# Binder substitutions against the glycine cleavage system H protein

The target is a bacterial glycine cleavage system H protein.

Target sequence: MAINGEFYFAKSHEWISKNADDKFYIGISDFAQSELGDVVYVSFPEVGKVYEKGDKIGEIESVKSVSEIYAPVSLKIISVNSKLNDNPELINRQPYDAGFVAEAEVSDSSDVDGLMDKNAYESFITSIHE

Starting minibinder sequence: GPPASPKLRRDLERLALRARGYLKYRGVLVKVFVLPDPGGNPYDLFAEGARSEEDRRIIAEIFARMRPALREIIEEDRRQ

This is the structural model for those sequences.
């Protein structure tokens, strides 16, 4: 399913995007997947669970390391991308599309305004990459 | 003994998926299970569909790497 909303980024490299039907999707950025390496496994958040901003919601394991996924805003998990069970490399190949991690509800959608947009995020990763 | 708890079943299934992911990365496409082990310890990793001796060697390597995590899951369940 194409994710067609604007992308907002946390400093921990998760993204959240509001789709046209008011569905929110979350995943990790292209920068994060590149740093992580070839993904072999995803530990998903709990469907139906409410998380506060900054809570650990899951993990992504690569051949090199394990990275924790944090909630970029307070949210409730509606579903997980179960295609990642058989094809975890979708996170590497299509981090902003087929490689999304979960669908969420965001009770206060204005919380997303406090995150970095794409341009701010690109500046941010340039500043820390040095 | 009693059937596996929902948490134990989920942890074992997740471990099987982790092992399958590492095997897929190495080019080994097999089904992976964590099943009761009649020889003593309650569970072990099992693969189905190996096509060559090279596949079996890689499977053994990956399973050996996963067994500490399997033991941790089993020990955690026993403490619950």

All structures and binding outcomes described here are computed predictions, not measurements.

## Step 1

The starting design is the first template, the design that each variant is built on and compared with. The substitution is Y to V at position 22, in the binder's first helix. Y22 rests against target V40 and E61 and hydrogen-bonds to E61.

Predicted affinity falls sharply, so the template keeps Y22. The variant cannot be placed reliably on the target. Valine is short and has no hydroxyl, so it probably gives up both the ring's packing and the hydrogen bond.

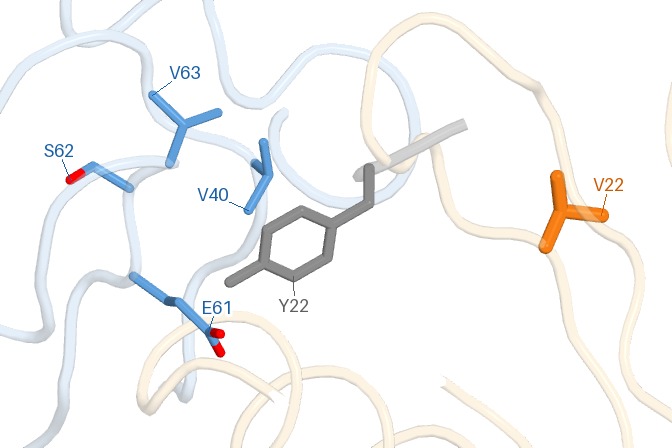
Y (gray) to V (orange) at position 22, overlaid on the template's pose, with target V40, E61, S62 and V63 in blue. Throughout, dashed lines are the polar contacts of just the one model drawn; some don't hold up in repeat predictions, and the text doesn't count them.

## Step 2

This step pairs G to L at position 21 with Y to E at position 22. G21 only grazes target V40, while Y22 contacts target V40 and E61.

The pair is computed to be strongly unfavorable and is dropped. No dependable bound structure emerges. Leucine may crowd the target, and glutamate may be repelled by target E61, but their effects cannot be separated here.

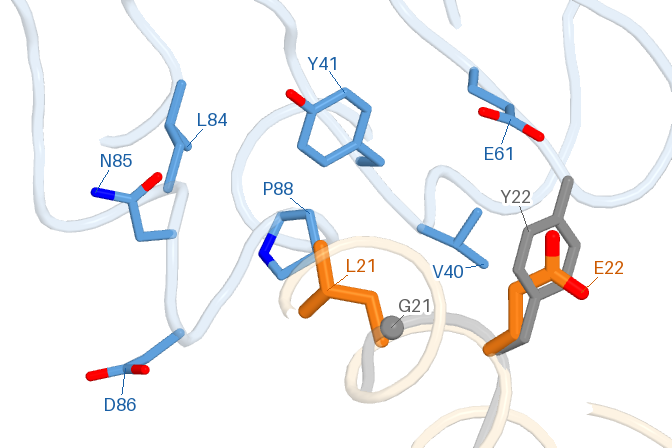
G to L at position 21 and Y to E at position 22, overlaid on the template's pose near target V40, Y41 and E61.

## Step 3

The substitution is R to W at position 18. R18 lies against target Y41 and forms a salt bridge, a pairing of opposite charges, with target E61.

This is expected to reduce affinity greatly, and R18 stays. The variant's placement is uncertain. Arginine offers a flexible stalk for packing and a positive tip for the glutamate, a combination that a rigid, neutral tryptophan likely cannot imitate.

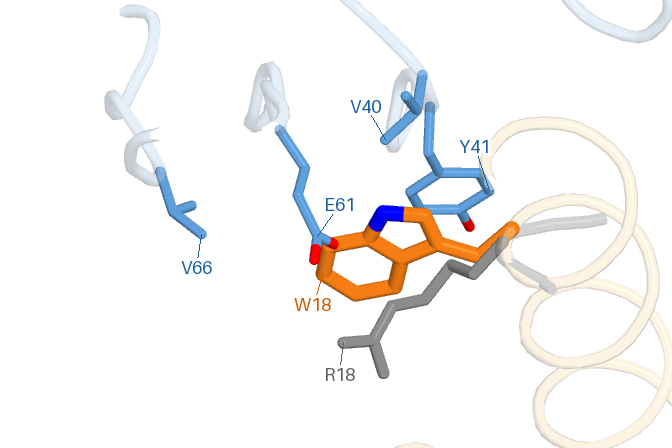
R to W at position 18, superimposed on the template's pose beside target V40, Y41, E61 and V66.

## Step 4

One helical turn earlier comes R to V at position 14. R14 also leans on target Y41, but has no salt bridge to the target.

Predicted affinity is essentially unchanged, and the template keeps R14. V14 still touches target Y41, which suggests that in this template the position mainly supplies packing that a small nonpolar side chain can match.

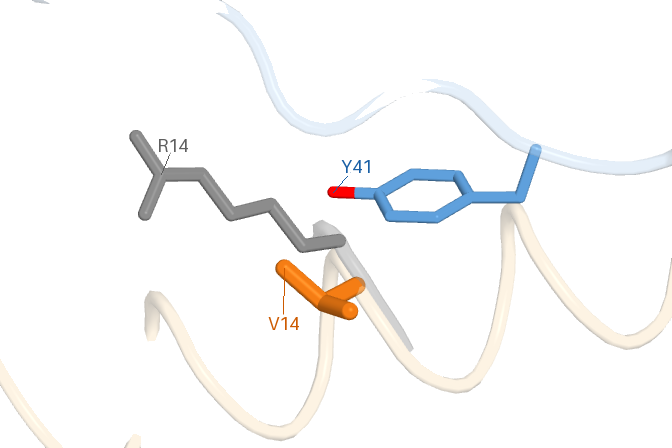
R to V at position 14, beside target Y41.

## Step 5

Here R to M at position 18 accompanies R to H at position 20. R18 contacts target Y41 and E61, and R20 lies against target D86 and forms a salt bridge with it.

Together they are predicted to diminish binding severely, so neither is kept. The modelled complex is too uncertain to read. Methionine is neutral and histidine mostly so, making the loss of salt bridges a plausible cause, though either substitution could dominate.

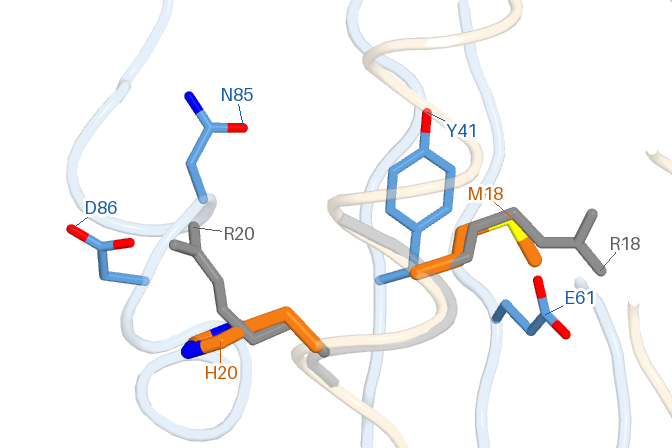
R to M at position 18 and R to H at position 20, overlaid on the template's pose with target Y41, E61, N85 and D86.

## Step 6

This variant combines R to K at position 20 with G to V at position 40. R20 has packing and a salt bridge with target D86, while binder G40 sits in a loop without steady target contact.

Predicted affinity rises, and the variant becomes the template with both substitutions. K20 keeps the salt bridge but not the packing, and the binder's new V40 makes no steady contact either. Binder Y22 now also touches target V63. Positive charge seems sufficient at position 20, but the contacts do not reveal which substitution brings the gain.

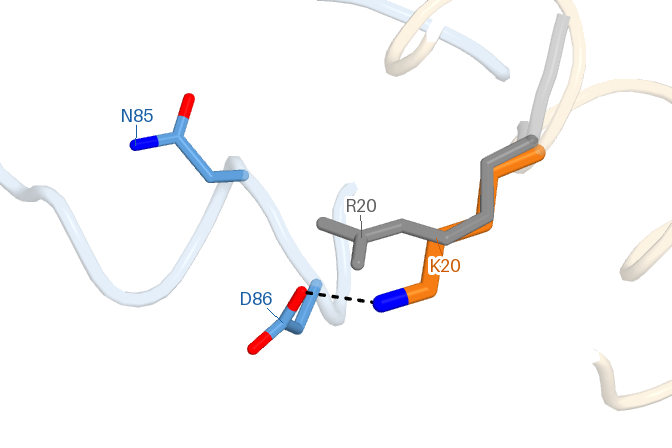
R to K at position 20, with target N85 and D86.

## Step 7

The next substitution is L to E at position 17. L17 nestles against target Y41 and N85.

The change is computed to be highly unfavorable, and L17 remains. No trustworthy contacts can be assigned. A charged group pressed against the target's aromatic ring would have to shed water with little in return, which may explain the loss.

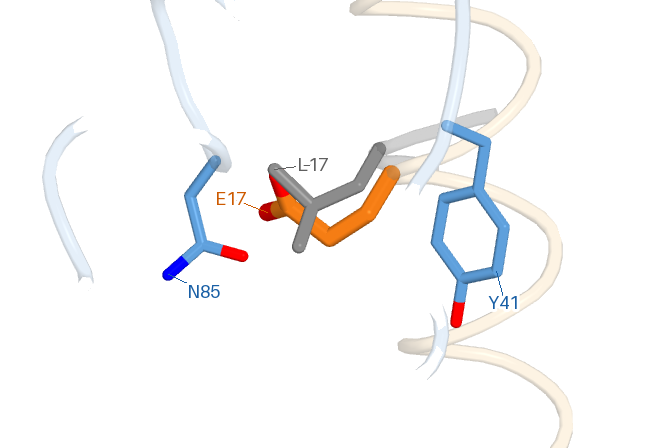
L to E at position 17, with target Y41 and N85.

## Step 8

This step joins R to L at position 14 and R to G at position 18. Both arginines touch target Y41, and R18 also pairs with target E61.

Predicted affinity falls steeply, leaving the template as it is. The binder finds no well-defined position. Since position 14 tolerates valine, suspicion rests on G18, which removes the salt bridge and may loosen the helix, but this step does not isolate it.

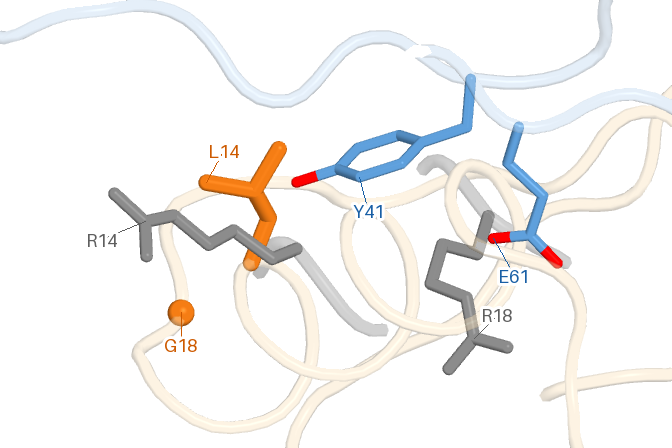
R to L at position 14 and R to G at position 18, superimposed on the template's pose with target Y41 and E61.

## Step 9

The substitution is K to T at position 24. K24 hydrogen-bonds to target N87 and the backbone of target D86, and forms a salt bridge with target E89.

A large reduction in affinity is expected, so K24 is retained. The bound arrangement is unresolved. Threonine is uncharged and probably too short to reach the polar groups gathered around the lysine's tip.

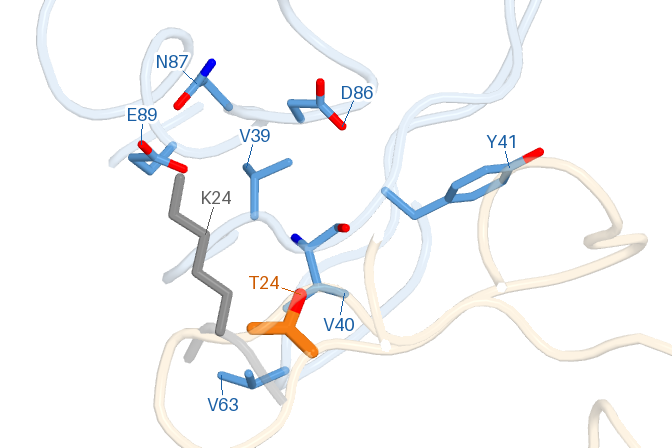
K to T at position 24, overlaid on the template's pose near target D86, N87 and E89.

## Step 10

Here L to K at position 17 comes with G to N at position 21. L17 contacts target Y41 and N85, and G21 brushes target V40.

The combination is predicted to diminish binding greatly and is set aside. Its contacts cannot be read with confidence. Lysine puts charge at a nonpolar contact, as glutamate does in step 7, and asparagine adds bulk where there may be little room. Either could be responsible.

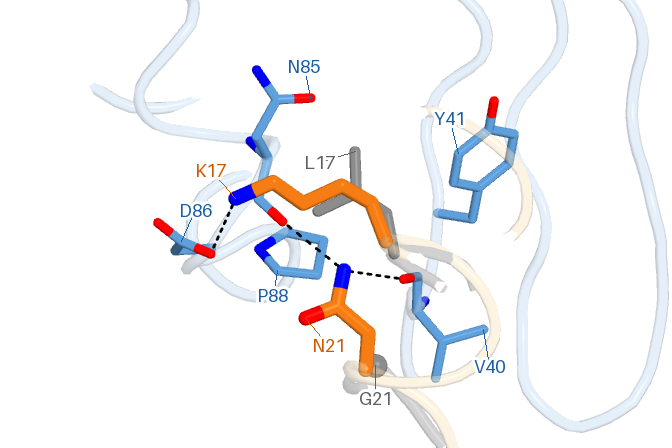
L to K at position 17 and G to N at position 21, with target V40, Y41, N85, D86 and P88.

## Step 11

The substitutions are R to N at position 14 and K to V at position 20. R14 rests on target Y41, and K20 pairs with target D86.

This variant is computed to be very unfavorable, and both template residues stay. No reliable complex is predicted. Valine cannot form the salt bridge, and asparagine may cover the target's ring poorly. Both also suit helices less well, so several causes are possible.

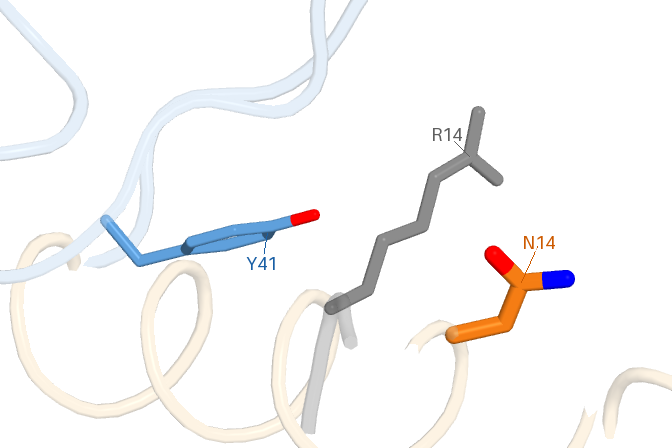
R to N at position 14, overlaid on the template's pose beside target Y41.

## Step 12

This step makes Y to F at position 25. Y25 lies against target D38 and V63.

Predicted affinity falls a long way, and Y25 is kept. The variant has no convincing placement, although only a hydroxyl is removed. The contacts do not explain this, since Y25 shows no hydrogen bond to the target. One possibility is that a polar ring tip suits the surroundings of target D38.

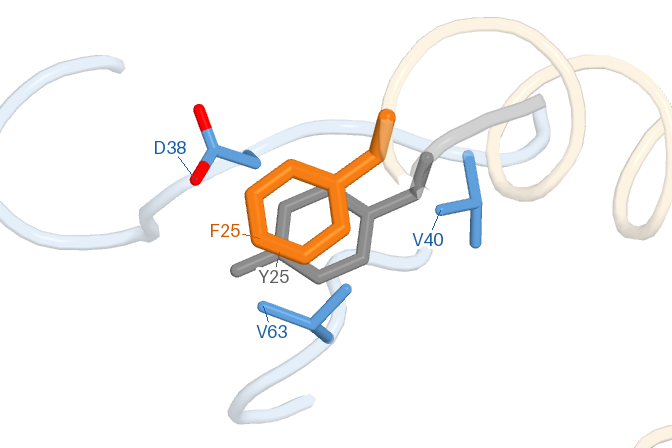
Y to F at position 25, superimposed on the template's pose with target D38, V40 and V63.

## Step 13

The substitution Y to R at position 25 replaces the same ring beside target D38 and V63.

It is expected to reduce affinity markedly and is not adopted. Where the binder would sit is unclear. Arginine could in principle pair with target D38, but an opposite charge apparently does not make up for the tyrosine's fit.

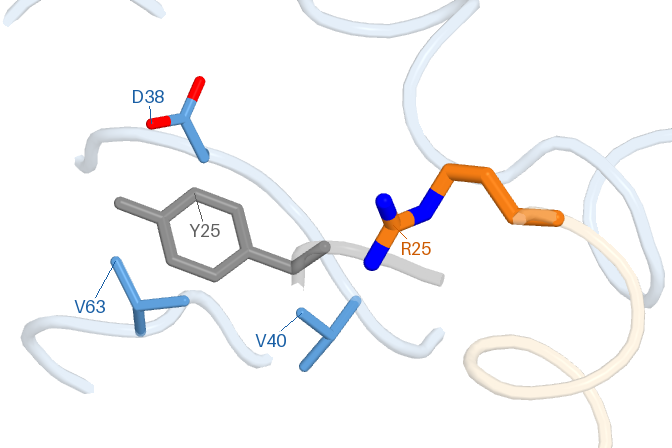
Y to R at position 25, overlaid on the template's pose with target D38, V40 and V63.

## Step 14

This variant carries G to W at position 21 and K to T at position 24. G21 lightly meets target V40, while K24 engages target D86, N87 and E89.

Binding is predicted to diminish drastically, and the template is unchanged. No credible bound structure results. T24 alone causes a large predicted loss in step 9, so this result says little about the tryptophan.

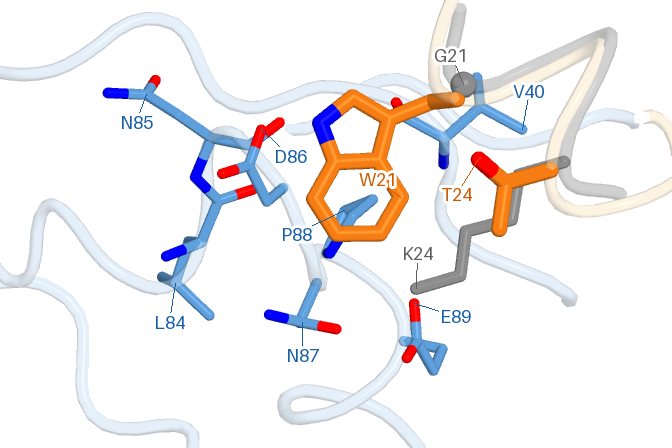
G to W at position 21 and K to T at position 24, overlaid on the template's pose near target V40, D86, N87 and E89.

## Step 15

Next is Y to D at position 25, where the template's ring contacts target D38 and V63.

The substitution is computed to be strongly unfavorable, so Y25 stays. The interface cannot be modelled dependably. Aspartate likely loses the packing and may repel target D38. Taken with phenylalanine and arginine, it suggests that this site prefers ring and hydroxyl together.

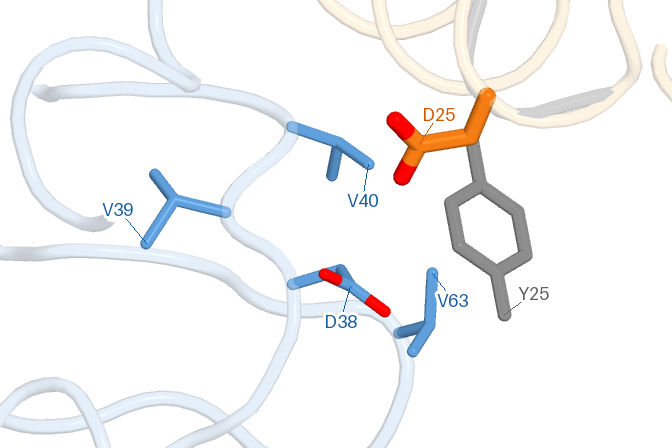
Y to D at position 25, superimposed on the template's pose with target D38, V39, V40 and V63.

## Step 16

The substitution is G to Y at position 21, made alone. G21 has only a glancing contact with target V40.

Predicted affinity falls heavily, and the glycine remains. The variant lacks a settled position on the target. Glycine probably lets the helix approach closely, leaving no space for a large side chain. That reading also fits the paired variants carrying leucine, asparagine or tryptophan here.

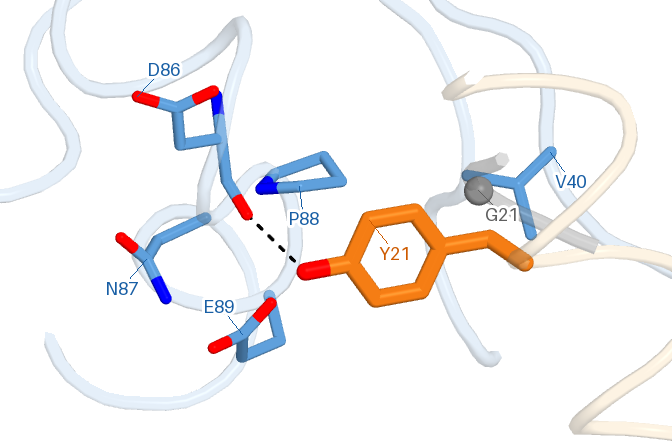
G to Y at position 21, with target V40, D86, N87, P88 and E89.

## Step 17

This step makes Y to Q at position 22. In the current template, Y22 touches target V40, E61 and V63 and hydrogen-bonds to E61.

The change is expected to reduce affinity substantially and is discarded. Its bound geometry is uncertain. Glutamine can donate a hydrogen bond, so that ability alone seems insufficient without the broad aromatic surface.

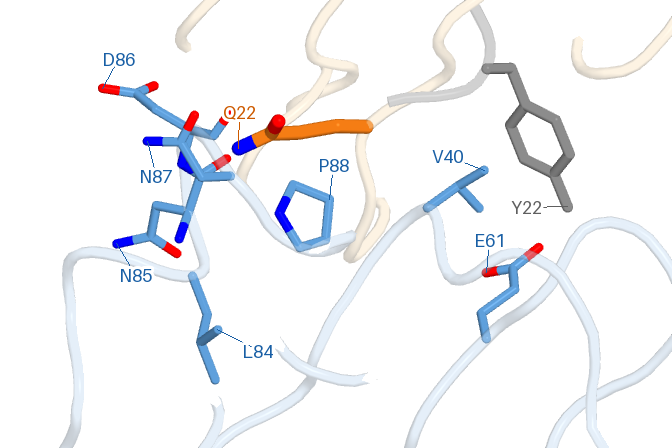
Y to Q at position 22, overlaid on the template's pose with target residues including V40 and E61.

## Step 18

The substitution is L to I at position 17. L17 sits against target Y41 and N85.

This is predicted to boost binding greatly, and the variant becomes the template. I17 touches the same target residues, but binder R14 gains hydrogen bonds to target Y41, N85 and the backbone of V42. Binder Y22 loses its contact with target V63. Isoleucine is nonpolar like leucine but branches nearer the backbone, which may preserve the packing while letting R14 settle against the target.

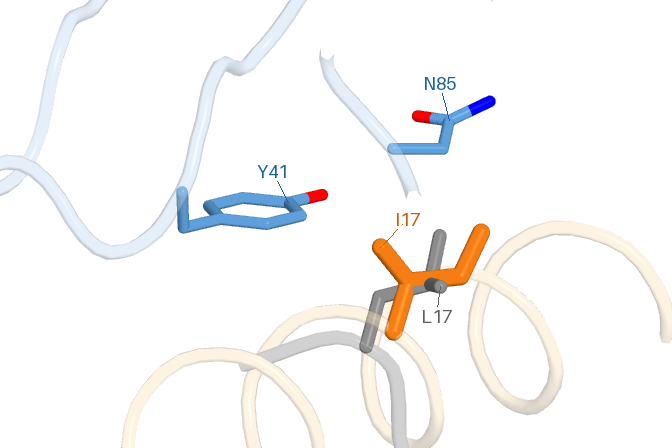
L to I at position 17, with target Y41 and N85.

## Step 19

Here the substitution is Y to A at position 22. Y22 contacts target V40 and E61, with its hydrogen bond to E61 intact.

Predicted affinity falls sharply, so the template keeps Y22. The variant cannot be positioned with any certainty. Alanine removes both ring and hydroxyl, supporting the inference from valine and glutamine that this site depends on tyrosine's combination of packing and hydrogen bonding.

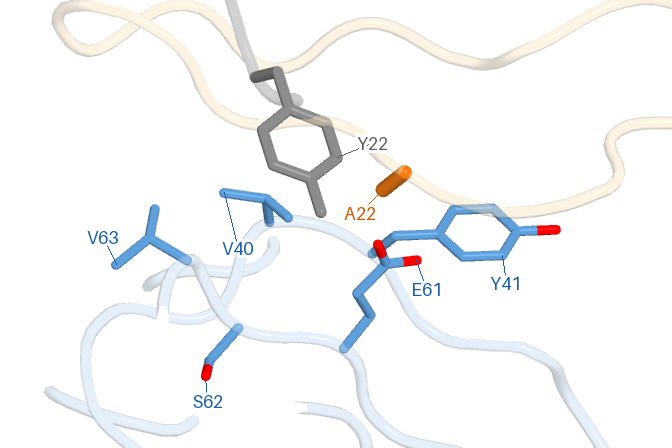
Y to A at position 22, overlaid on the template's pose with target V40, Y41, E61, S62 and V63.

## The resulting design and what the target prefers

The best design is the variant from step 18. It carries L to I at position 17, R to K at position 20 and G to V at position 40. Its predicted affinity is far above that of the starting design, and its interface is modelled with confidence.

Final sequence: GPPASPKLRRDLERLAIRAKGYLKYRGVLVKVFVLPDPGVNPYDLFAEGARSEEDRRIIAEIFARMRPALREIIEEDRRQ

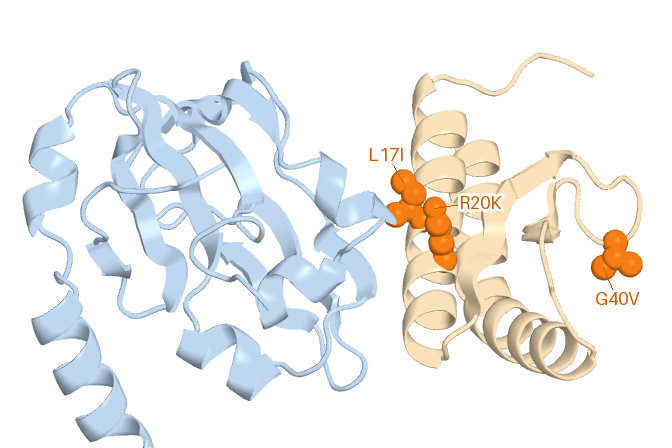
The whole final complex, with the target in pale blue, the binder in pale orange and the side chains that differ from the start as orange spheres.

The predictions favor an interface carried by the binder's first helix. Position 17 suits a nonpolar side chain against target Y41 and N85, with isoleucine preferred to leucine and charge best avoided. Beside I17, binder R14 lies against target Y41 and F44 and hydrogen-bonds to target Y41, N85 and the V42 backbone. Valine is tolerated at position 14 in the starting design, but is untested once those bonds are present.

Positive side chains are favored opposite the target's acidic residues: binder R18 with target E61, binder K20 or R20 with target D86, and binder K24 with target E89. Every variant that removes one of these charges has much lower predicted affinity, although at position 20 the evidence comes only from paired substitutions.

Tyrosine is favored at position 22, against target V40 and E61, and at position 25, against target D38, V40 and V63. No replacement tried is tolerated at either, even phenylalanine at 25. Position 21 appears best left as glycine, probably to give the helix room. Overall, the predictions favor keeping both tyrosines and the charge pairs, placing isoleucine at 17 alongside R14, and avoiding added bulk at 21.